# Editing a minibinder against a DUF3850 protein

The target is a DUF3850 domain-containing protein from Hyphomicrobiales.

Target sequence: MERLTSANSQKSSAHSRGEEPRQPLVHRVKSWPHLFEATLSGAKTHDMRRATDRDYQVGDILCLEEFEPGSGAYTGRELKLRITYVTSAEFPCALSGEGLSEGYCILSIKPVASDN

Starting binder: MILTKSLPILDDSDNFHVKAVKKYEFGDLDIFVIEVGGIYFVEIFDRDDGDDDDLALAADPVYSKEELKEFLKKFFKEKYDIDIEFEFEVKSQ

Here is the predicted structure of the unmutated complex.
Amino acid sequence: MERLTSANSQKSSAHSRGEEPRQPLVHRVKSWPHLFEATLSGAKTHDMRRATDRDYQVGDILCLEEFEPGSGAYTGRELKLRITYVTSAEFPCALSGEGLSEGYCILSIKPVASDN
Amino acid sequence: MILTKSLPILDDSDNFHVKAVKKYEFGDLDIFVIEVGGIYFVEIFDRDDGDDDDLALAADPVYSKEELKEFLKKFFKEKYDIDIEFEFEVKSQ
Repeated sequence: MERLTSANSQKSSAHSRGEEPRQPLVHRVKSWPHLFEATLSGAKTHDMRRATDRDYQVGDILCLEEFEPGSGAYTGRELKLRITYVTSAEFPCALSGEGLSEGYCILSIKPVASDN
Repeated sequence: MILTKSLPILDDSDNFHVKAVKKYEFGDLDIFVIEVGGIYFVEIFDRDDGDDDDLALAADPVYSKEELKEFLKKFFKEKYDIDIEFEFEVKSQ
């Protein structure tokens, strides 16, 4: 019965169900040491990723885990950042019409907590 | 090393968006040139590499069109032993 009452509810329910905020996630991803350092210093305020298996959303935490590709090991440092904007094929910036159409996103990021 | 240049980027805006993105395809590589906070970044991905936790082959800042072209020339020379030149139009703002 309630499943069938949703023609009018669908307009409202799509707003309330399809757009309910999910709880923020923590995404742990590798970061090369020099890029980790650039993010730590504030020189790099974005992080571009493939989004094949991840659902990055505004408000999520991006946790960079510093990773040394030559040794194949994590260094032990990590850095947590809040995602403040997601640029993607669905919400593009000024690509030449096609740039982010296939599973890439650019995450705008800001340090978490007291900015250090 | 070109990567030693540093600039204060993060300022005060919570709405910091990527301003300019260009994509170039070269074989299996996707090469993106983006501008964030007045700094250009070159981001290079292998389109067929889906298993490295989204890690880019390069994601480095460059501070001029000259440095960008030198970075790409060096990247292709070191990775593939290819002499190649690029011209990017990365900034209109």

All structures and binding effects here are computed, not measured, and may be mistaken.

## Trial 1: D12P and D14P

What happens when two loop aspartates become prolines?

Prediction: Binding improves, and this design becomes the parent, the running best on which edits are made. Neither proline makes a firm contact, but binder Asn15 gains a hydrogen bond to target Thr87, and binder Ala59 one to target His34. A stiffer, less negative loop may help.

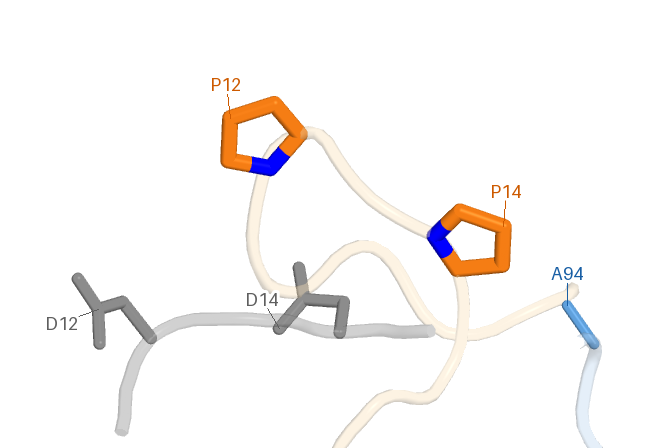
D12P and D14P with target Ala94, the old binder laid onto the new pose; old side chains are gray, new ones orange and target residues blue. Throughout, dashed lines are the polar contacts of just the one model drawn; only those that persist from model to model count as bonds in the text.

## Trial 2: E43Y and D60Y

How do tyrosines fare in place of two strand acids?

Prediction: Affinity is far lower, so the parent stays. Binder Tyr43 still hydrogen-bonds to target His46 and adds Lys44, but position 60 loses its hydrogen bond to target His34. The binder shifts, perhaps to accommodate the rings.

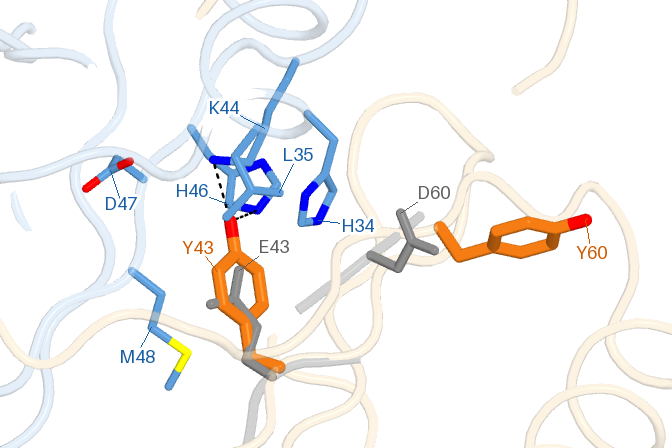
E43Y and D60Y with target His34, Lys44, His46 and Met48.

## Trial 3: P8K, K23E and F45L

What follows from an added lysine, a charge reversal and a leucine?

Prediction: The effect is strongly negative, with no reliable placement of the binder. In the parent, Phe45 lies against target Met48, Arg49, Arg50 and Tyr104, a patch leucine may cover poorly. Binder Lys23, which hydrogen-bonds to target Ser101, could also matter.

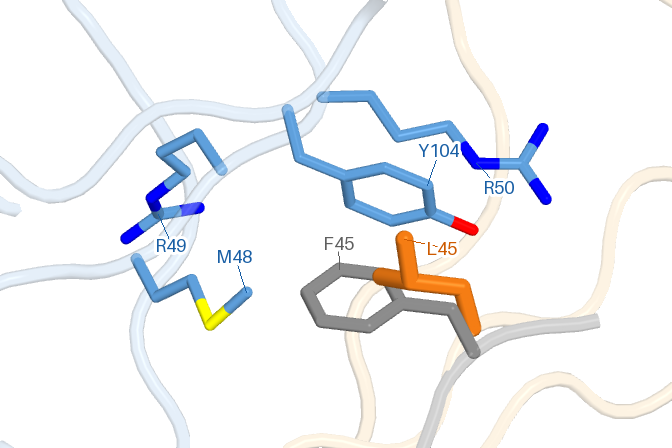
F45L laid onto the parent's pose, with target Met48, Arg49, Arg50 and Tyr104.

## Trial 4: F32H and I39P

What do histidine and proline do in neighboring strands?

Prediction: This is a much poorer binder. Its His32 keeps the contacts with target Met48, Leu100 and Tyr104 and adds hydrogen bonds to Ser101. A polar ring may suit this greasy patch badly, or Pro39 may strain the binder's strand.

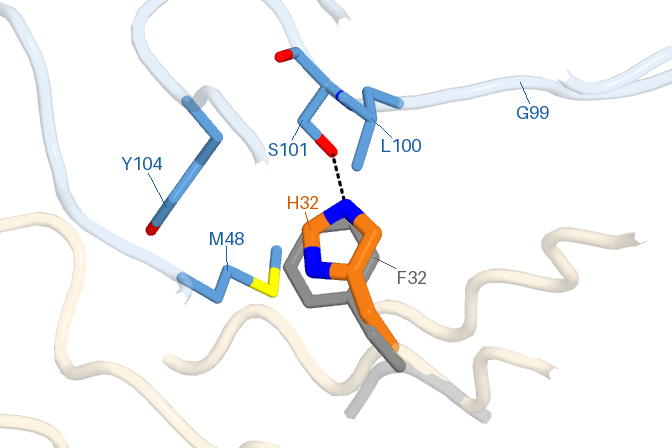
F32H with target Met48, Leu100, Ser101 and Tyr104.

## Trial 5: A56P, L57V and P61F

What comes of reworking the fourth strand and the loop before it?

Prediction: Affinity is much lower. Binder Phe61 reaches target Leu35 and Ala38, but position 56 loses its backbone hydrogen bond to target Trp32 and the binder moves. The added hydrophobic contact apparently cannot compensate.

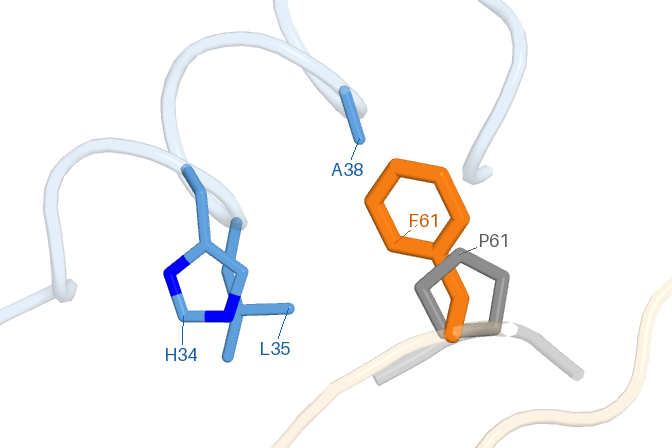
P61F with target His34, Leu35 and Ala38.

## Trial 6: A20R, F45I and R47W

How does the binder respond to two larger side chains and one smaller?

Prediction: Binding diminishes sharply, and its position on the target becomes uncertain. Binder Ala20 and Arg47 only graze the target in the parent. Removing the well-packed Phe45 ring is again a suspect, though the added bulk could also interfere.

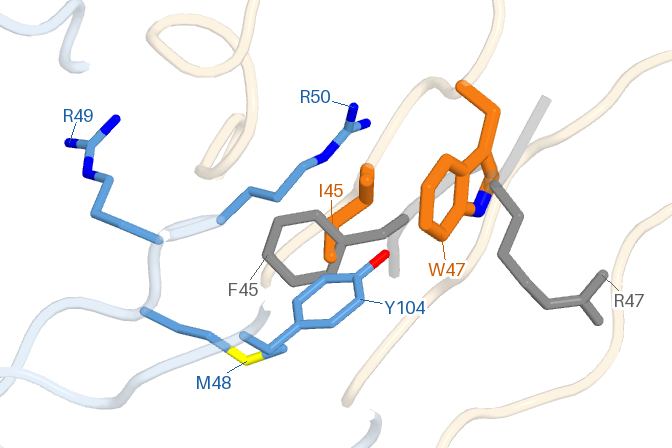
F45I and R47W with target Met48, Arg49, Arg50 and Tyr104.

## Trial 7: F32I, E43N and D53S

What happens when three side chains shrink?

Prediction: The effect is strongly negative. Binder Ile32 no longer reaches target Leu100, Asn43 lacks glutamate's hydrogen bond to target His46, and Ser53 makes only glancing contact. The binder shifts, possibly because the shorter strand residues anchor it less well.

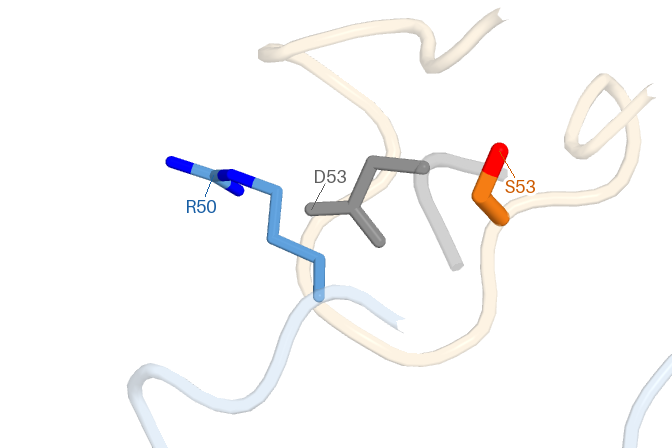
D53S with target Arg50.

## Trial 8: V36D, E43N and D52P

What if an acid joins the second strand while two others leave?

Prediction: The result is a poorer binder. Its Asp36 hydrogen-bonds to target Thr45 and His46, but Asn43 again misses the bond to His46, and Pro52 gives up a salt bridge to target Lys30. Binder Asp54 takes over that bridge in a shifted pose, perhaps limiting the damage.

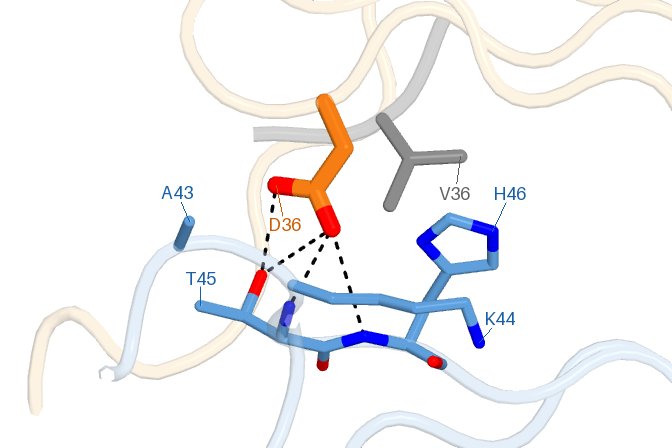
V36D with target Lys44, Thr45 and His46.

## Trial 9: V18A and I84V

What is the effect of trimming two hydrophobic loop residues?

Prediction: Affinity is far lower. Binder Val18 rests against target Thr87, Cys93 and Ile106, whereas alanine only brushes the surface. Position 84 has no lasting target contact, so lost packing at 18 is the likelier cause.

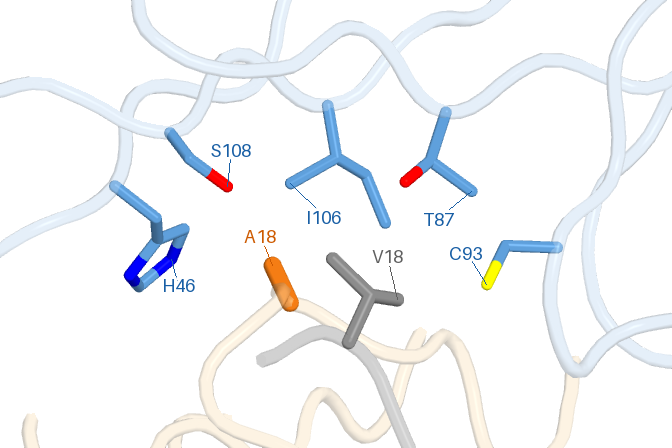
V18A with target Thr87, Cys93 and Ile106.

## Trial 10: K19I and I34W

How do an isoleucine and a tryptophan fare in the first two strands?

Prediction: Binding diminishes. Binder Ile19 settles against target His46, Thr87, Cys93 and Ile106, and Trp34 adds target Met48. Meanwhile, binder Asn15 and His17 lose hydrogen bonds to target Thr87 and Thr45, suggesting that the new packing rearranges the loop.

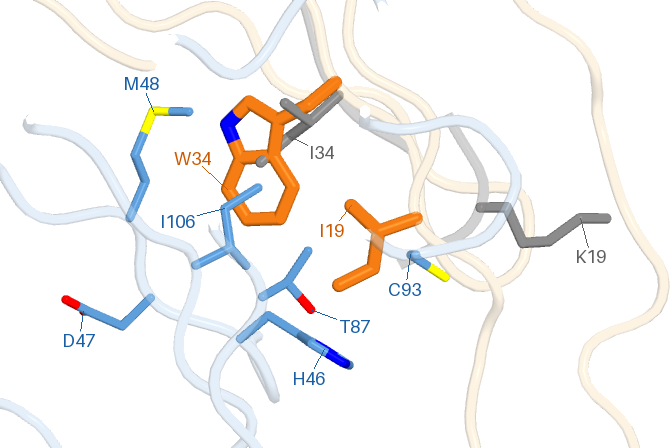
K19I and I34W with target His46, Met48, Cys93 and Ile106.

## Trial 11: D30N, V36T and F45Y

What do three conservative substitutions do?

Prediction: They make a much poorer binder. Its Asn30 loses aspartate's hydrogen bond to target Tyr104, while Thr36 stays against target His46. Binder Tyr45 bonds to the backbone of target Met48 but stops packing against Arg49 and Arg50, perhaps because its hydroxyl repositions the ring.

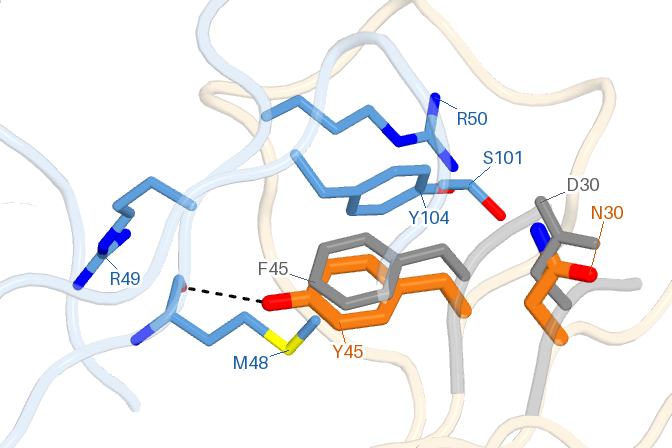
F45Y and D30N with target Met48, Arg49, Arg50 and Tyr104.

## Trial 12: P8M and V18W

What follows from putting methionine and tryptophan into the first loop?

Prediction: The effect is strongly negative. Binder Trp18 keeps target Thr87 and Ile106 but loses Cys93, while Met8 makes no lasting contact. The binder shifts and its His17 loses contacts with target Thr45 and His46, suggesting that tryptophan is too bulky here.

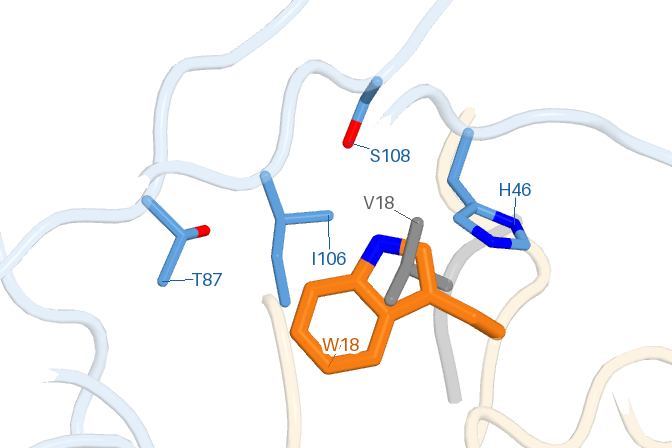
V18W with target His46, Thr87 and Ile106, the old binder laid onto the new pose.

## Trial 13: F16I and E43L

How do aliphatic side chains serve at these two positions?

Prediction: Binding diminishes greatly, and no dependable pose emerges. In the parent, Phe16 touches target Leu95 and Glu43 hydrogen-bonds to target His46. Leucine's side chain cannot make that bond, though either edit could be responsible.

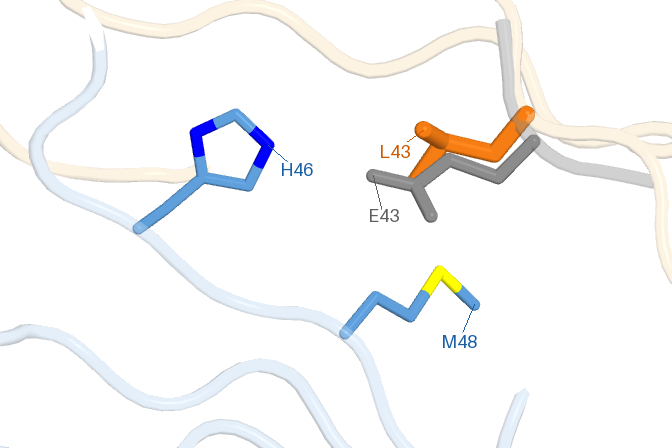
E43L with target His46 and Met48.

## Trial 14: F32W, L55M and A56P

What comes of a larger ring together with two loop edits?

Prediction: Affinity is higher, and this becomes the parent. Binder Trp32 retains target Met48, Leu100 and Tyr104 and extends to Ser101, plausibly covering the patch more fully. Binder Met55 keeps leucine's contacts with target Lys30 and Trp32, while Pro56 loses a backbone hydrogen bond to that tryptophan. No edit can be credited alone.

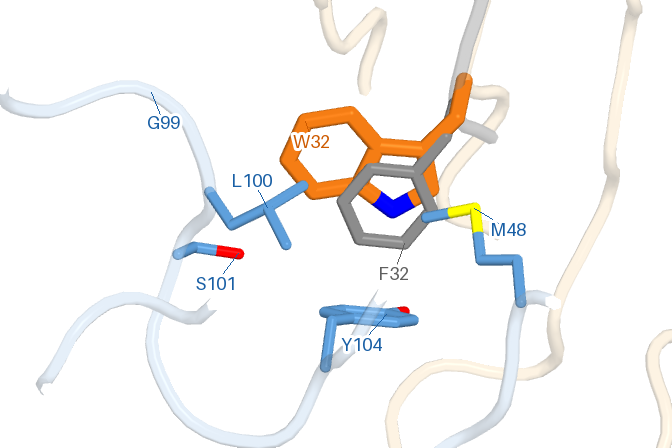
F32W with target Met48, Leu100, Ser101 and Tyr104.

## Trial 15: L3H, V18F and P56F

What do three aromatic side chains do in the loops?

Prediction: This is a far poorer binder. Its Phe18 trades target Thr87 for His46, Phe56 lies against target Trp32 and Leu35, and His3 makes no lasting contact. The pose changes and binder His17 loses its hydrogen bond to target Ser108, possibly through crowding at 18.

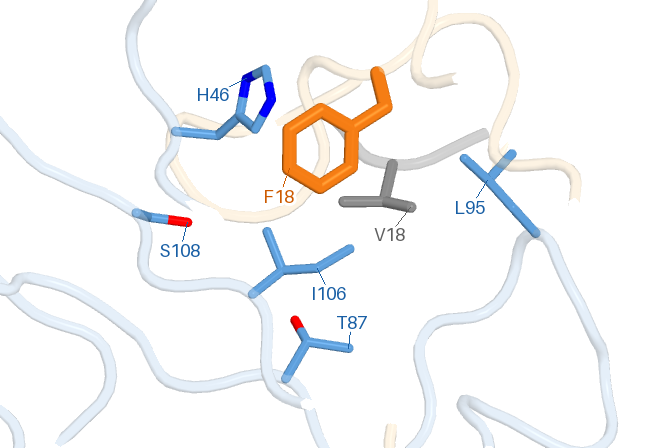
V18F with target His46, Thr87, Ile106 and Ser108.

## Trial 16: L10A and V18A

How does the current parent take two alanines?

Prediction: The effect is negative. Binder Ala18 keeps target Ile106 but loses Thr87, and position 10 has no steady contact either way. The binder shifts and its His17 leaves target Thr45, again suggesting that alanine underfills the site.

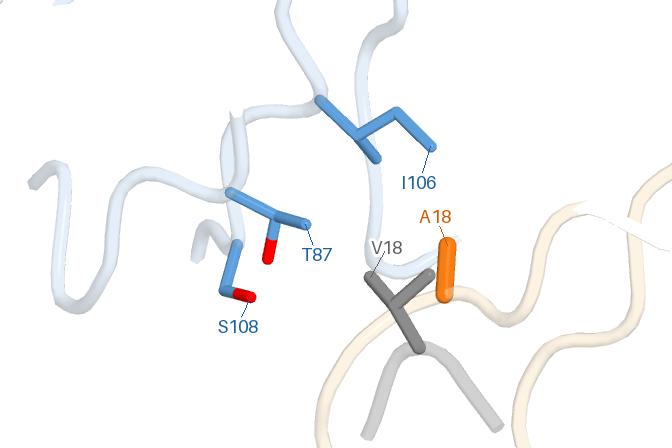
V18A with target Thr87, Ile106 and Ser108.

## Trial 17: F41Y and E43V

What happens with tyrosine and valine in the third strand?

Prediction: Affinity is much lower. Binder Tyr41 sits against target Lys44 and His46 as phenylalanine does. Binder Val43 still touches target Met48 but forfeits a salt bridge to Lys44 and the hydrogen bond to His46, the more likely cause.

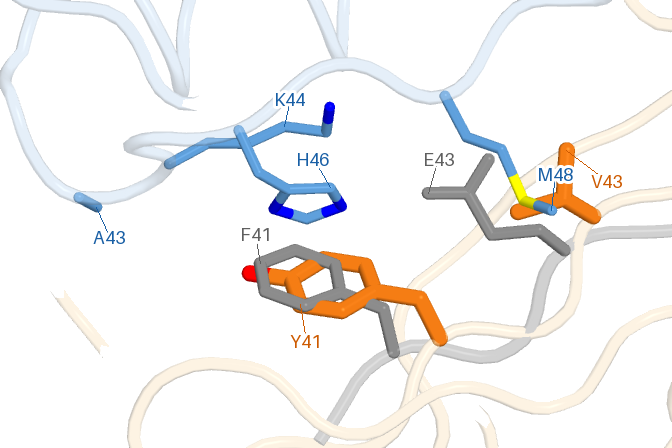
F41Y and E43V with target Lys44, His46 and Met48.

## Trial 18: L10K and D54G

What do lysine and glycine bring to two separate loops?

Prediction: They boost binding, and both are kept. Binder Gly54 gives up packing against target Arg50 but retains their backbone hydrogen bond, while Lys10 makes no lasting contact. Binder Pro56 gains a backbone hydrogen bond to target Trp32, and Ile34 reaches target Met48. Glycine's flexibility may let the loop settle, though its role is not isolated.

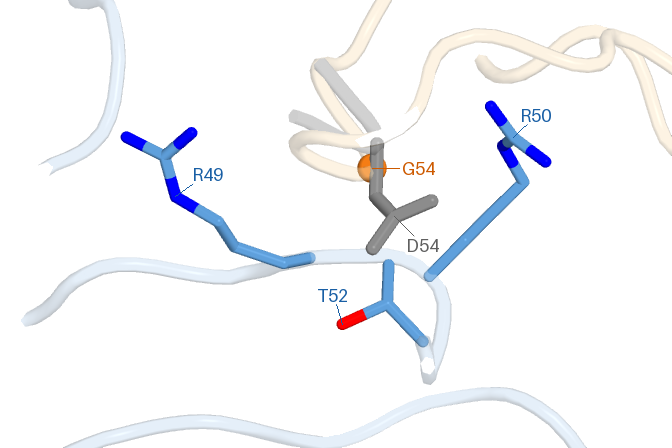
D54G with target Arg49, Arg50 and Thr52.

## The final design

Trial 18 gives the best design, a far better predicted binder than the start, with a confidently modelled interface. It carries L10K, D12P, D14P, F32W, D54G, L55M and A56P.

Final sequence: MILTKSLPIKDPSPNFHVKAVKKYEFGDLDIWVIEVGGIYFVEIFDRDDGDDDGMPLAADPVYSKEELKEFLKKFFKEKYDIDIEFEFEVKSQ

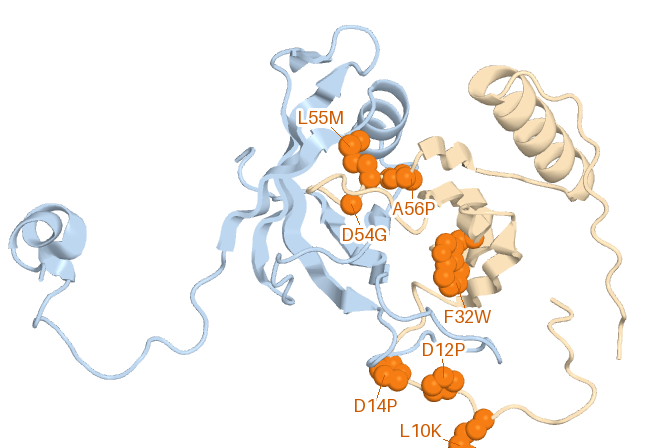
The final complex, with the target pale blue, the binder pale orange and side chains that differ from the start as orange spheres.

## What does this target want?

The predictions favor hydrophobic binder strands covering target His46, Met48, Leu100, Tyr104 and Ile106. They prefer a large, greasy aromatic at binder position 32, with tryptophan in the best design, and phenylalanine at 45. Binder Ile34, Val36 and Phe41 complete this face, and medium-sized Val18 fits against target Cys93 and Ile106.

Among polar contacts, they favor keeping binder Glu43 on target His46 and binder Asp30 on target Tyr104. Binder Asp52 and Asp53 pair with target Lys30. The best design also has loop prolines at 12, 14 and 56, and glycine at 54.

The predictions discourage alanine or large rings at 18, histidine or isoleucine at 32, and every tested replacement of Glu43 or Phe45. Extra contacts alone do not ensure better predicted binding. Because edits always come in groups, each preference remains an inference.